Designing a minibinder against a VapC ribonuclease

The target is a VapC toxin family PIN domain ribonuclease from Bacteroidota.

Target sequence: MYLLDTNIIIFSFRGNKKVNEKISVVGFKNCYISEITIAELHCGAEKSNNKAYNINLLNEFLKKVTVIPIKDVIDCFAFERVRLEKIGNKLDNFDLLIGATAIVNNLVLVTNNTKHFDRMSLKSIEDWTN

Starting binder, our first template: PTFNETFDLVKETRDRHGLPEVTDDEISSIVFFFAIEKDSGNVDFDKVLDFILARVDAEGNPAREAFAKSVVDLFKRIDAADQ

Predicted complex (target, then binder):
């Protein structure tokens, strides 16, 4: 079971062959995303030259994957934020929420920014762009 | 066929219709949309056609409409072969 980071989904929409082959192998039903990722993808669509097209693609994609709400990861997010601040390894709140989602739900985090997440208490990290 | 094989077939269809302005990124989005529909088990080909027409800006352009219909026919053959 895999949690897809926002950038991985953007790579998929842009036709990255390695990402799309991996999604096909594991199946959409085994792919999860955070509510934070939905917000980030909507922001990307607002910035694009083809907003309506990108929103339509996103809406169809959201019907196929499981969305995880942030309400169940707040305690983990707060713990990781304070722990990392104490050792001088501050992370963006969105990264912390996405990482916390993977921790709480025991998901493999899929990202191309493995260095952002290697300081969190994650079980496993994969980069499907390699 | 795989995602990449399907991508190559749609790219060849674009080339046969002489539409180089339809970019590889646009083709990838079309193929990805079809893959999403196939995951449901039953493809709604009217919806696929509508998505392609919106993507290729086919208003009043017979060549782009012909391309969209050719791609839908290709997808129908792929879907039937997987049944």
């Amino acid at each position: 079971m895999y949690l897809l980071d926002t950038n991985i989904i953007i790579f998929s929409f842009r036709g990255n062959k390695k990402v799309n082959e991996k999604i096909s192998v594991v199946g959409f039903k085994n792919c999860y995303i955070s509510e934070i990722t939905i917000a980030e993808l909507h922001c990307g669509a607002e910035k694009s030259n083809n907003k309506a097209y990108n929103i339509n693609l996103l809406n169809e994609f959201l019907k196929k994957v499981t969305v995880i709400p942030i309400k169940d990861v707040i305690d983990c997010f707060a713990f990781e934020r304070v722990r990392l601040e104490k050792i001088g390894n501050k992370l963006d709140n969105f990264d912390l929420l996405i990482g916390a989602t993977a921790i709480v739900n025991n998901l493999v985090l899929v990202t191309n920014n493995t260095k952002h997440f290697d300081r969190m208490s994650l079980k496993s990290i994969e980069d499907w762009t390699n | 066929p795989t995602f990449n094989e399907t991508f190559d077939l749609v790219k060849e269809t674009r080339d046969r219709h002489g539409l180089p302005e339809v970019t590889d990124d646009e083709i990838s989005s079309i193929v990805f949309f079809f893959a999403i529909e196939k995951d449901s088990g039953n493809v709604d080909f009217d919806k696929v056609l509508d998505f392609i027409l919106a993507r290729v800006d086919a208003e009043g352009n017979p060549a782009r409409e012909a391309f969209a219909k050719s791609v839908v026919d290709l997808f129908k053959r792929i879907d039937a072969a997987d049944q």

All structures and effects described here come from a prediction model and may not reflect real binding.

We begin with p.Phe3Asp in binder helix 1, where the ring rests against target Asn20. In this variant, the binder's predicted hold is far weaker. No reliable binding arrangement emerges, perhaps because a small, charged group cannot replace the ring's packing.

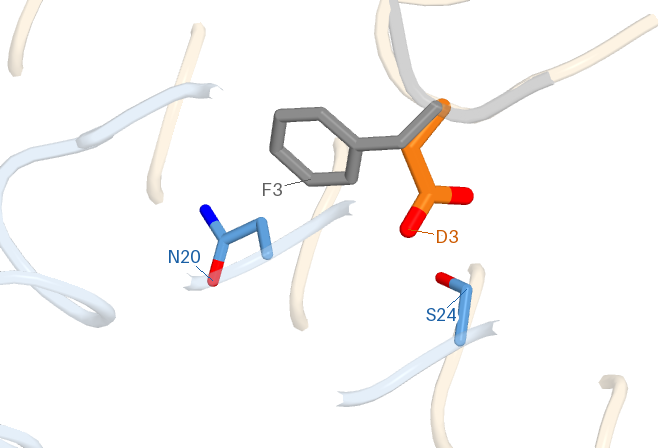
Overlay of p.Phe3Asp on the template pose, with the old side chain gray, the new one orange, and target Asn20 and Ser24 blue. In every panel, a dashed line is a polar contact in that particular model; the text counts only contacts that most of the models share.

The replacement p.Glu37Gln, in helix 2, changes an acid lying near target Glu60. The predicted outcome is a greatly stabilized complex, and this variant becomes the template. Gln37 hydrogen-bonds to Glu60, probably turning repulsion into attraction. Binder Ala35 also gains packing against target Phe28, and binder Asp39 a salt bridge to target Lys64.

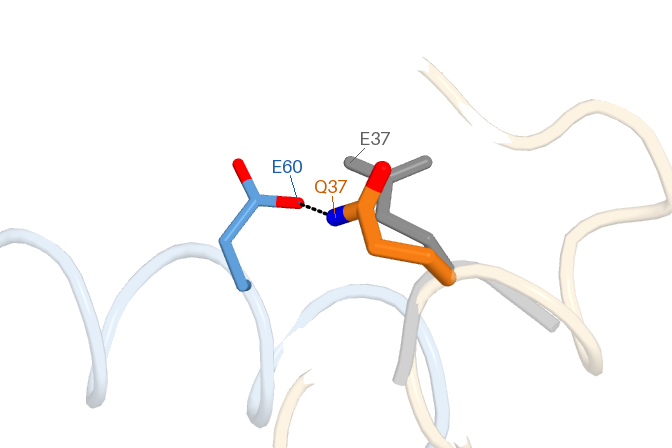
The p.Glu37Gln site beside target Glu60.

In helix 3, p.Lys47Leu replaces a lysine that pairs with target Glu60 but sits near the target's positive Lys63. This binder is predicted to engage less tightly than the template does. Leu47 merely packs against Glu60, suggesting that the salt bridge outweighs the nearby repulsion.

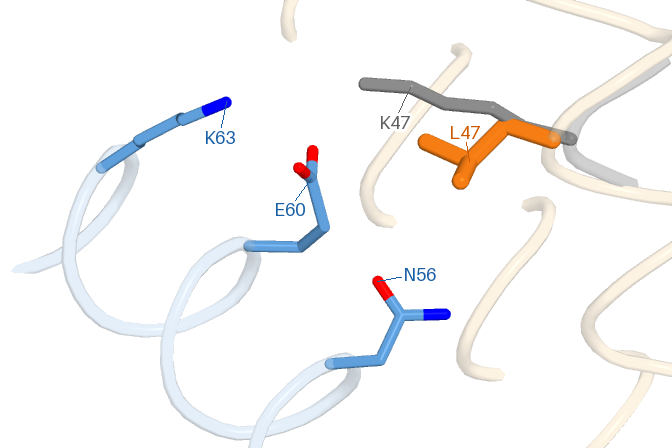
The p.Lys47Leu site with target Asn56, Glu60 and Lys63.

With p.Gln37Ala, a methyl group replaces the side chain bonded to target Glu60. All told, the variant is expected to bind far more weakly. Ala37 makes no lasting contact, and binder Asp39 loses target Lys64. Neutrality alone thus seems insufficient here: the amide's hydrogen bond probably matters.

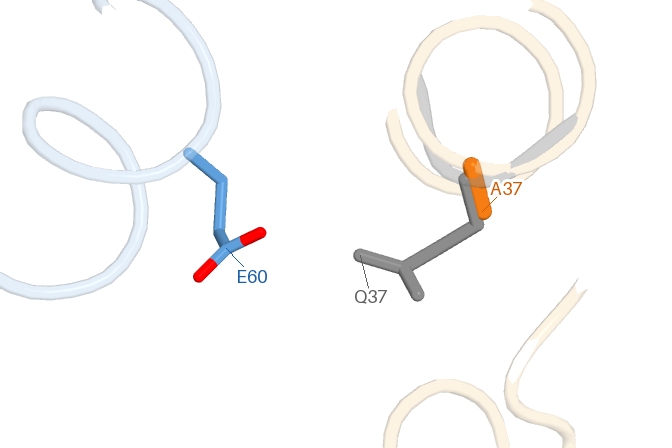
The p.Gln37Ala site beside target Glu60.

Next, helix 2 receives p.Ser28Gln, p.Phe33Arg and p.Asp39Val. Ser28 touches target Lys17 and hydrogen-bonds to target Asn20 and the Gly15 backbone; Phe33 meets target Glu60, and Asp39 target Phe28 and Lys64. This binder should bind far less avidly than the template, by prediction. Its placement is uncertain; crowding at position 28 or the missing salt bridge could contribute.

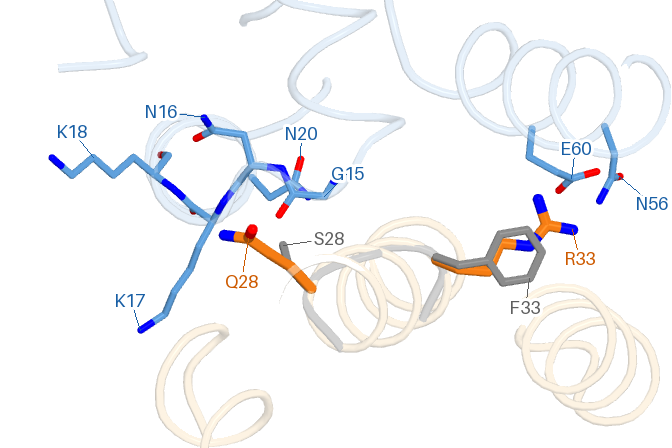
Overlay of p.Ser28Gln and p.Phe33Arg near target Gly15, Asn20 and Glu60.

Consider p.Phe7Trp, p.Phe51Asp and p.Arg55Tyr together. Phe7, in helix 1, touches target Lys17. In helix 3, Phe51 lies against target Tyr53 and Leu57, while Arg55 hydrogen-bonds to target Tyr53 and the Arg14 backbone. The modelled complex is far less tight than the template's. No dependable pose appears, possibly because packing around Tyr53 is disrupted.

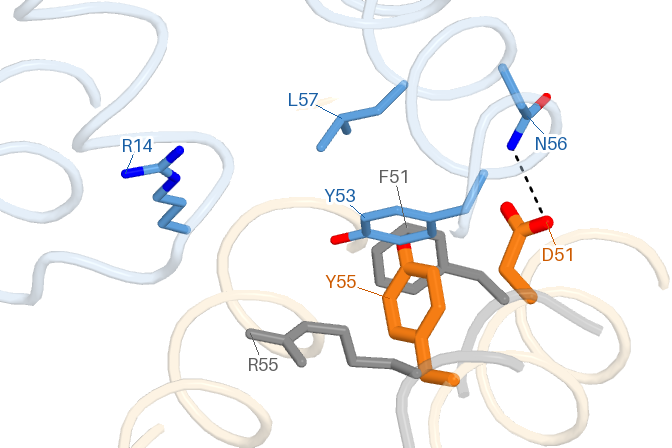
The p.Arg55Tyr and p.Phe51Asp sites with target Arg14, Tyr53 and Leu57.

The replacements p.Ser28Thr, p.Ala35Val and p.Ile36Val alter the serine beside target Gly15, the alanine on target Phe28, and an isoleucine contacting target Phe28, Glu60, Phe61 and Lys64. The binder's predicted hold is much weaker. Its position is unresolved; added beta-branching may strain helix 2, or Val36 may underfill its site.

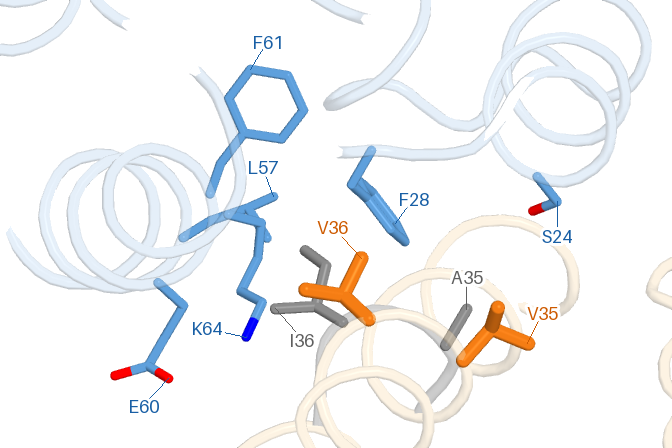
Overlay of p.Ile36Val and p.Ala35Val near target Phe28, Glu60, Phe61 and Lys64.

Another variant combines p.Phe3Gly, p.Phe32Ser and p.Asp39Pro. Phe3 touches target Asn20, Glu21 and Ser24; Phe32, in helix 2, meets target Asn20, Ile23, Phe28 and Phe61; Asp39 pairs with target Lys64. The computed outcome is a severely destabilized complex. No clear pose remains, plausibly because two rings disappear and proline disturbs the helix.

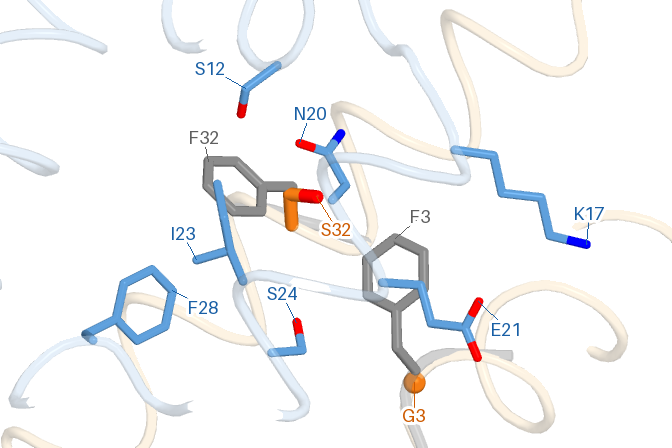
Overlay of p.Phe32Ser and p.Phe3Gly near target Asn20, Glu21, Ile23 and Phe28.

Now take p.Ser28Asp, p.Ala35Phe and p.Phe51Tyr, at residues facing target Gly15, Phe28 and Tyr53, respectively. This binder is predicted to engage far less tightly than the template does. It shifts: Asp28 meets target Tyr53, Phe35 lacks a steady partner, Tyr51 keeps only target Leu57, and binder Asp25 leaves target Gly15. The original fit may not accommodate the added charge and bulk.

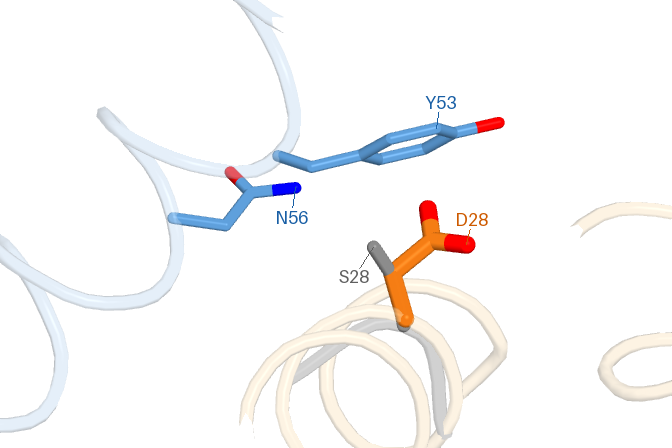
The p.Ser28Asp site with target Tyr53 and Asn56, the template overlaid on the variant's pose.

In the p.Ser29Asn, p.Asp39Glu and p.Lys69Glu variant, the original Ser29 of helix 2 hydrogen-bonds to the target's Phe13 backbone, Asp39 pairs with target Lys64, and Lys69 of helix 4 has no steady contact. All told, predicted binding is about the same, and the template stays. Asn29 bonds to target Tyr53 and the Ser12, Phe13 and Gly15 backbone, while Glu39 keeps its packing without the salt bridge. Gain and loss may cancel.

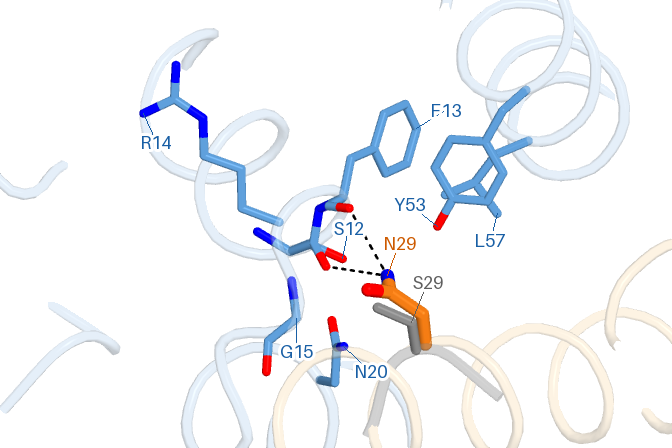
The p.Ser29Asn site with target Ser12, Phe13, Gly15 and Tyr53.

The replacements p.Phe7Leu, p.Asp25Ala and p.Lys47Arg affect contacts with target Lys17, Gly15 and Glu60, respectively. This binder is expected to bind far less avidly than the template. Those contacts persist, and Arg47 adds a hydrogen bond to target Asn56, but binder Asp39 loses target Lys64. The contacts do not fully explain so large a drop.

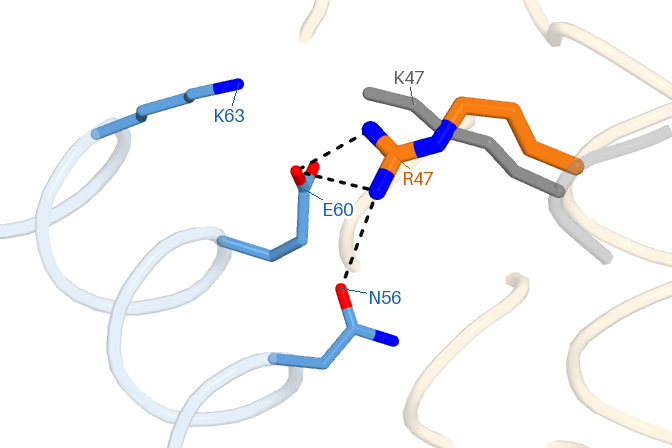
The p.Lys47Arg site with target Asn56, Glu60 and Lys63.

With p.Phe3Gln, p.Ser28Asn and p.Phe33Lys, we revisit the ring on target Asn20, the serine bonded to target Gly15, and the ring on target Glu60. The modelled complex is far less tight than the template's. The binder cannot be placed reliably, perhaps because flexible polar chains substitute poorly for aromatic packing.

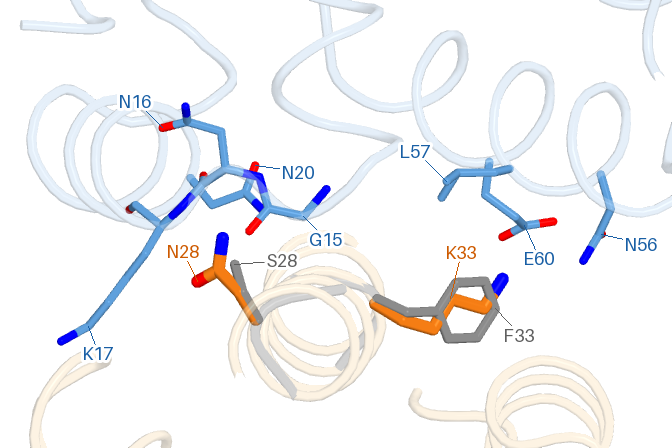
Overlay of p.Ser28Asn and p.Phe33Lys near target Gly15, Asn20 and Glu60.

Next come p.Ser29Thr, p.Ala35Leu and p.Asp57Gly. Ser29 bonds to the target's Phe13 backbone, Ala35 touches target Phe28, and Asp57, in a binder loop, has no steady contact. The binder's predicted hold is stronger, and this variant becomes the template. Thr29 only grazes target Ser12 through Gly15, Asn20 and Tyr53, and Leu35 brushes target Ser24 and Phe28, while binder Phe3 loses Ser24. These contacts do not explain the gain, and no single replacement can be credited.

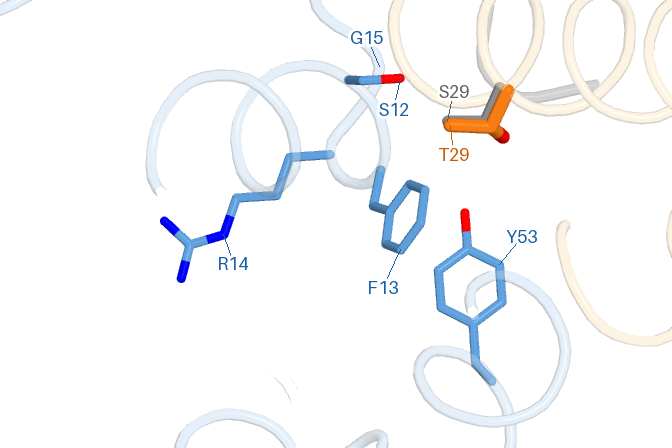
The p.Ser29Thr site with target Ser12 through Gly15 and Tyr53.

Among p.Phe32Leu, p.Val56Thr (helix 3) and p.Ser70Ala (helix 4), only the first alters a contact residue, the ring against target Phe13, Asn20, Ile23, Phe28 and Phe61. The predicted outcome is an essentially unchanged complex, and the template stays. Leu32 retains Asn20 and Phe28, which may be packing enough.

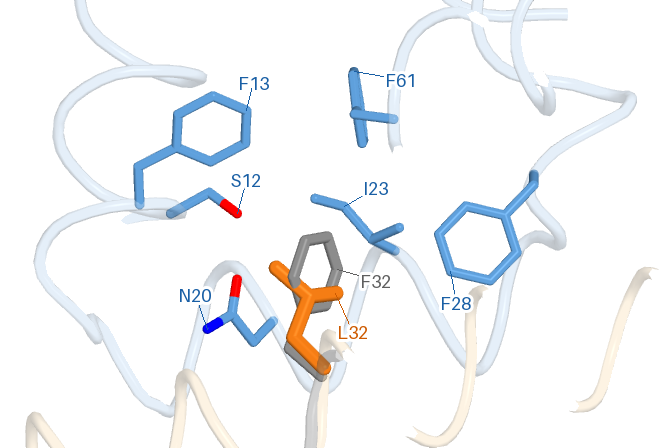
The p.Phe32Leu site with target Phe13, Asn20, Ile23, Phe28 and Phe61.

Made alone, p.Phe32Leu replaces that same ring. This binder is predicted to engage about as tightly as the template, which is kept. Leu32 again meets target Asn20 and Phe28, suggesting that a sizable hydrophobic group serves without being aromatic.

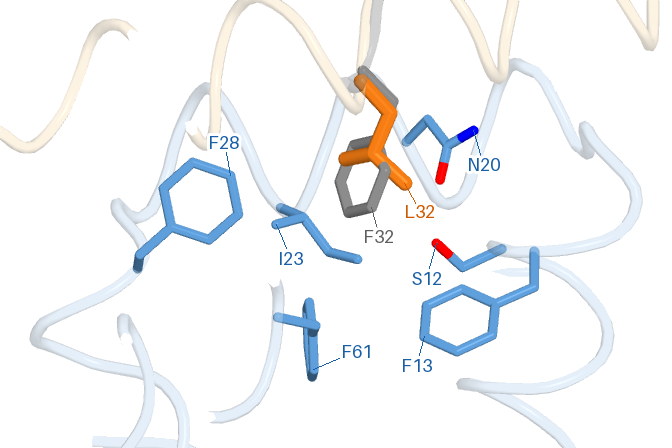
The single p.Phe32Leu replacement with target Phe13, Asn20, Phe28 and Phe61.

The replacements p.Phe3Ile, p.Thr29Ser and p.Leu35Gln change the ring on target Asn20 and Glu21 and the light contacts near target Phe13 and Phe28. All told, the variant is expected to bind far more weakly. No trustworthy pose results. Since earlier templates carry Ser29, the lost ring or the polar Gln35 seems a likelier cause.

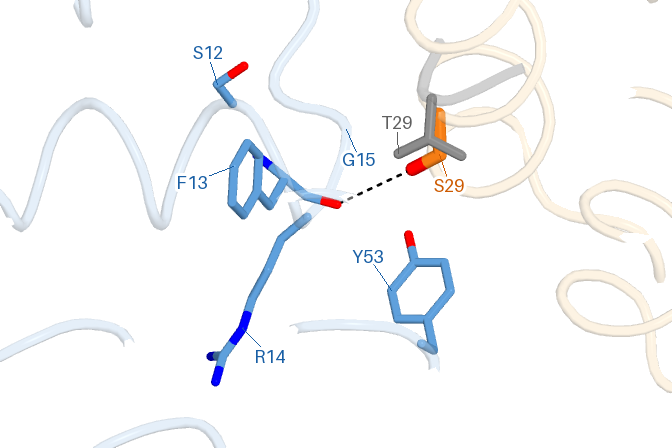
The p.Thr29Ser site with target Ser12 through Gly15 and Tyr53.

In helix 4, p.Lys76Arg changes a residue without lasting target contact. This binder is expected to bind about as avidly as the template, which stays. Arg76 keeps the charge and likewise finds no partner, probably explaining the indifference.

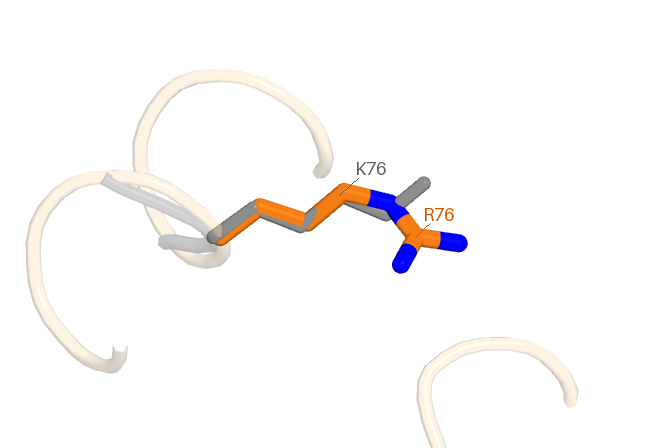
The p.Lys76Arg site, with no target residue near enough to draw.

On the current template, p.Lys47Leu again replaces the lysine paired with target Glu60. The modelled complex is far less tight than the template's. Leu47 now only skims target Asn56, and the missing salt bridge is again the likely cause.

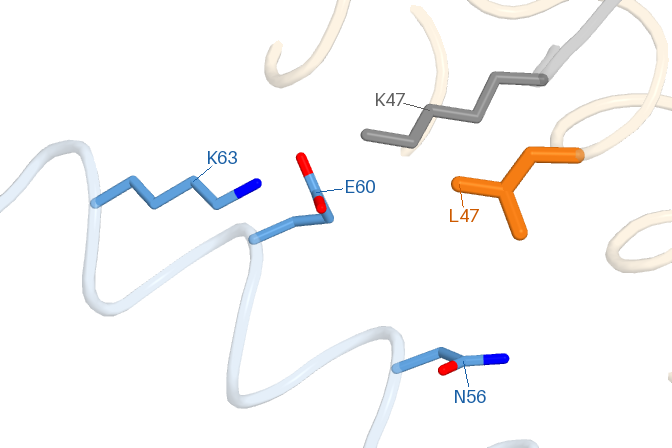
The p.Lys47Leu site beside target Asn56, Glu60 and Lys63.

The best design carries p.Ser29Thr, p.Ala35Leu, p.Glu37Gln and p.Asp57Gly. Its interface is confidently modelled, and it is predicted to bind far better than the starting binder.

Final sequence: PTFNETFDLVKETRDRHGLPEVTDDEISTIVFFFLIQKDSGNVDFDKVLDFILARVGAEGNPAREAFAKSVVDLFKRIDAADQ

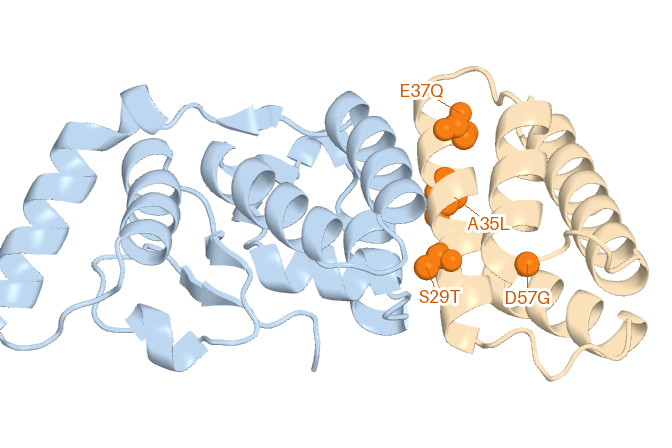
The whole final complex, with the target pale blue, the binder pale orange, and side chains differing from the start as orange spheres.

The predictions favor a binder that complements target Glu60 with a neutral hydrogen-bonding amide at position 37 and a positive lysine at 47. Helix 2 carries most of the interface: hydrophobic Ile36 and either Phe32 or Leu32 cover the patch around target Phe28, small polar Ser28 bonds to target Gly15 and Asn20, and Asp39 and Ser40 engage target Lys64. On the flanks, binder Phe3 packs against target Asn20 and Glu21, and binder Phe51 and Arg55 against target Tyr53. The binder's Thr29, Leu35 and Gly57 are supported only as a set.

Single replacements argue against glutamate or alanine at binder position 37, leucine at 47 and aspartate at 3. More tentatively, since the evidence comes from combined replacements, the predictions disfavor enlarging Ser28, shortening Ile36, or putting polar or charged side chains in place of the binder's rings at 32, 33 and 51.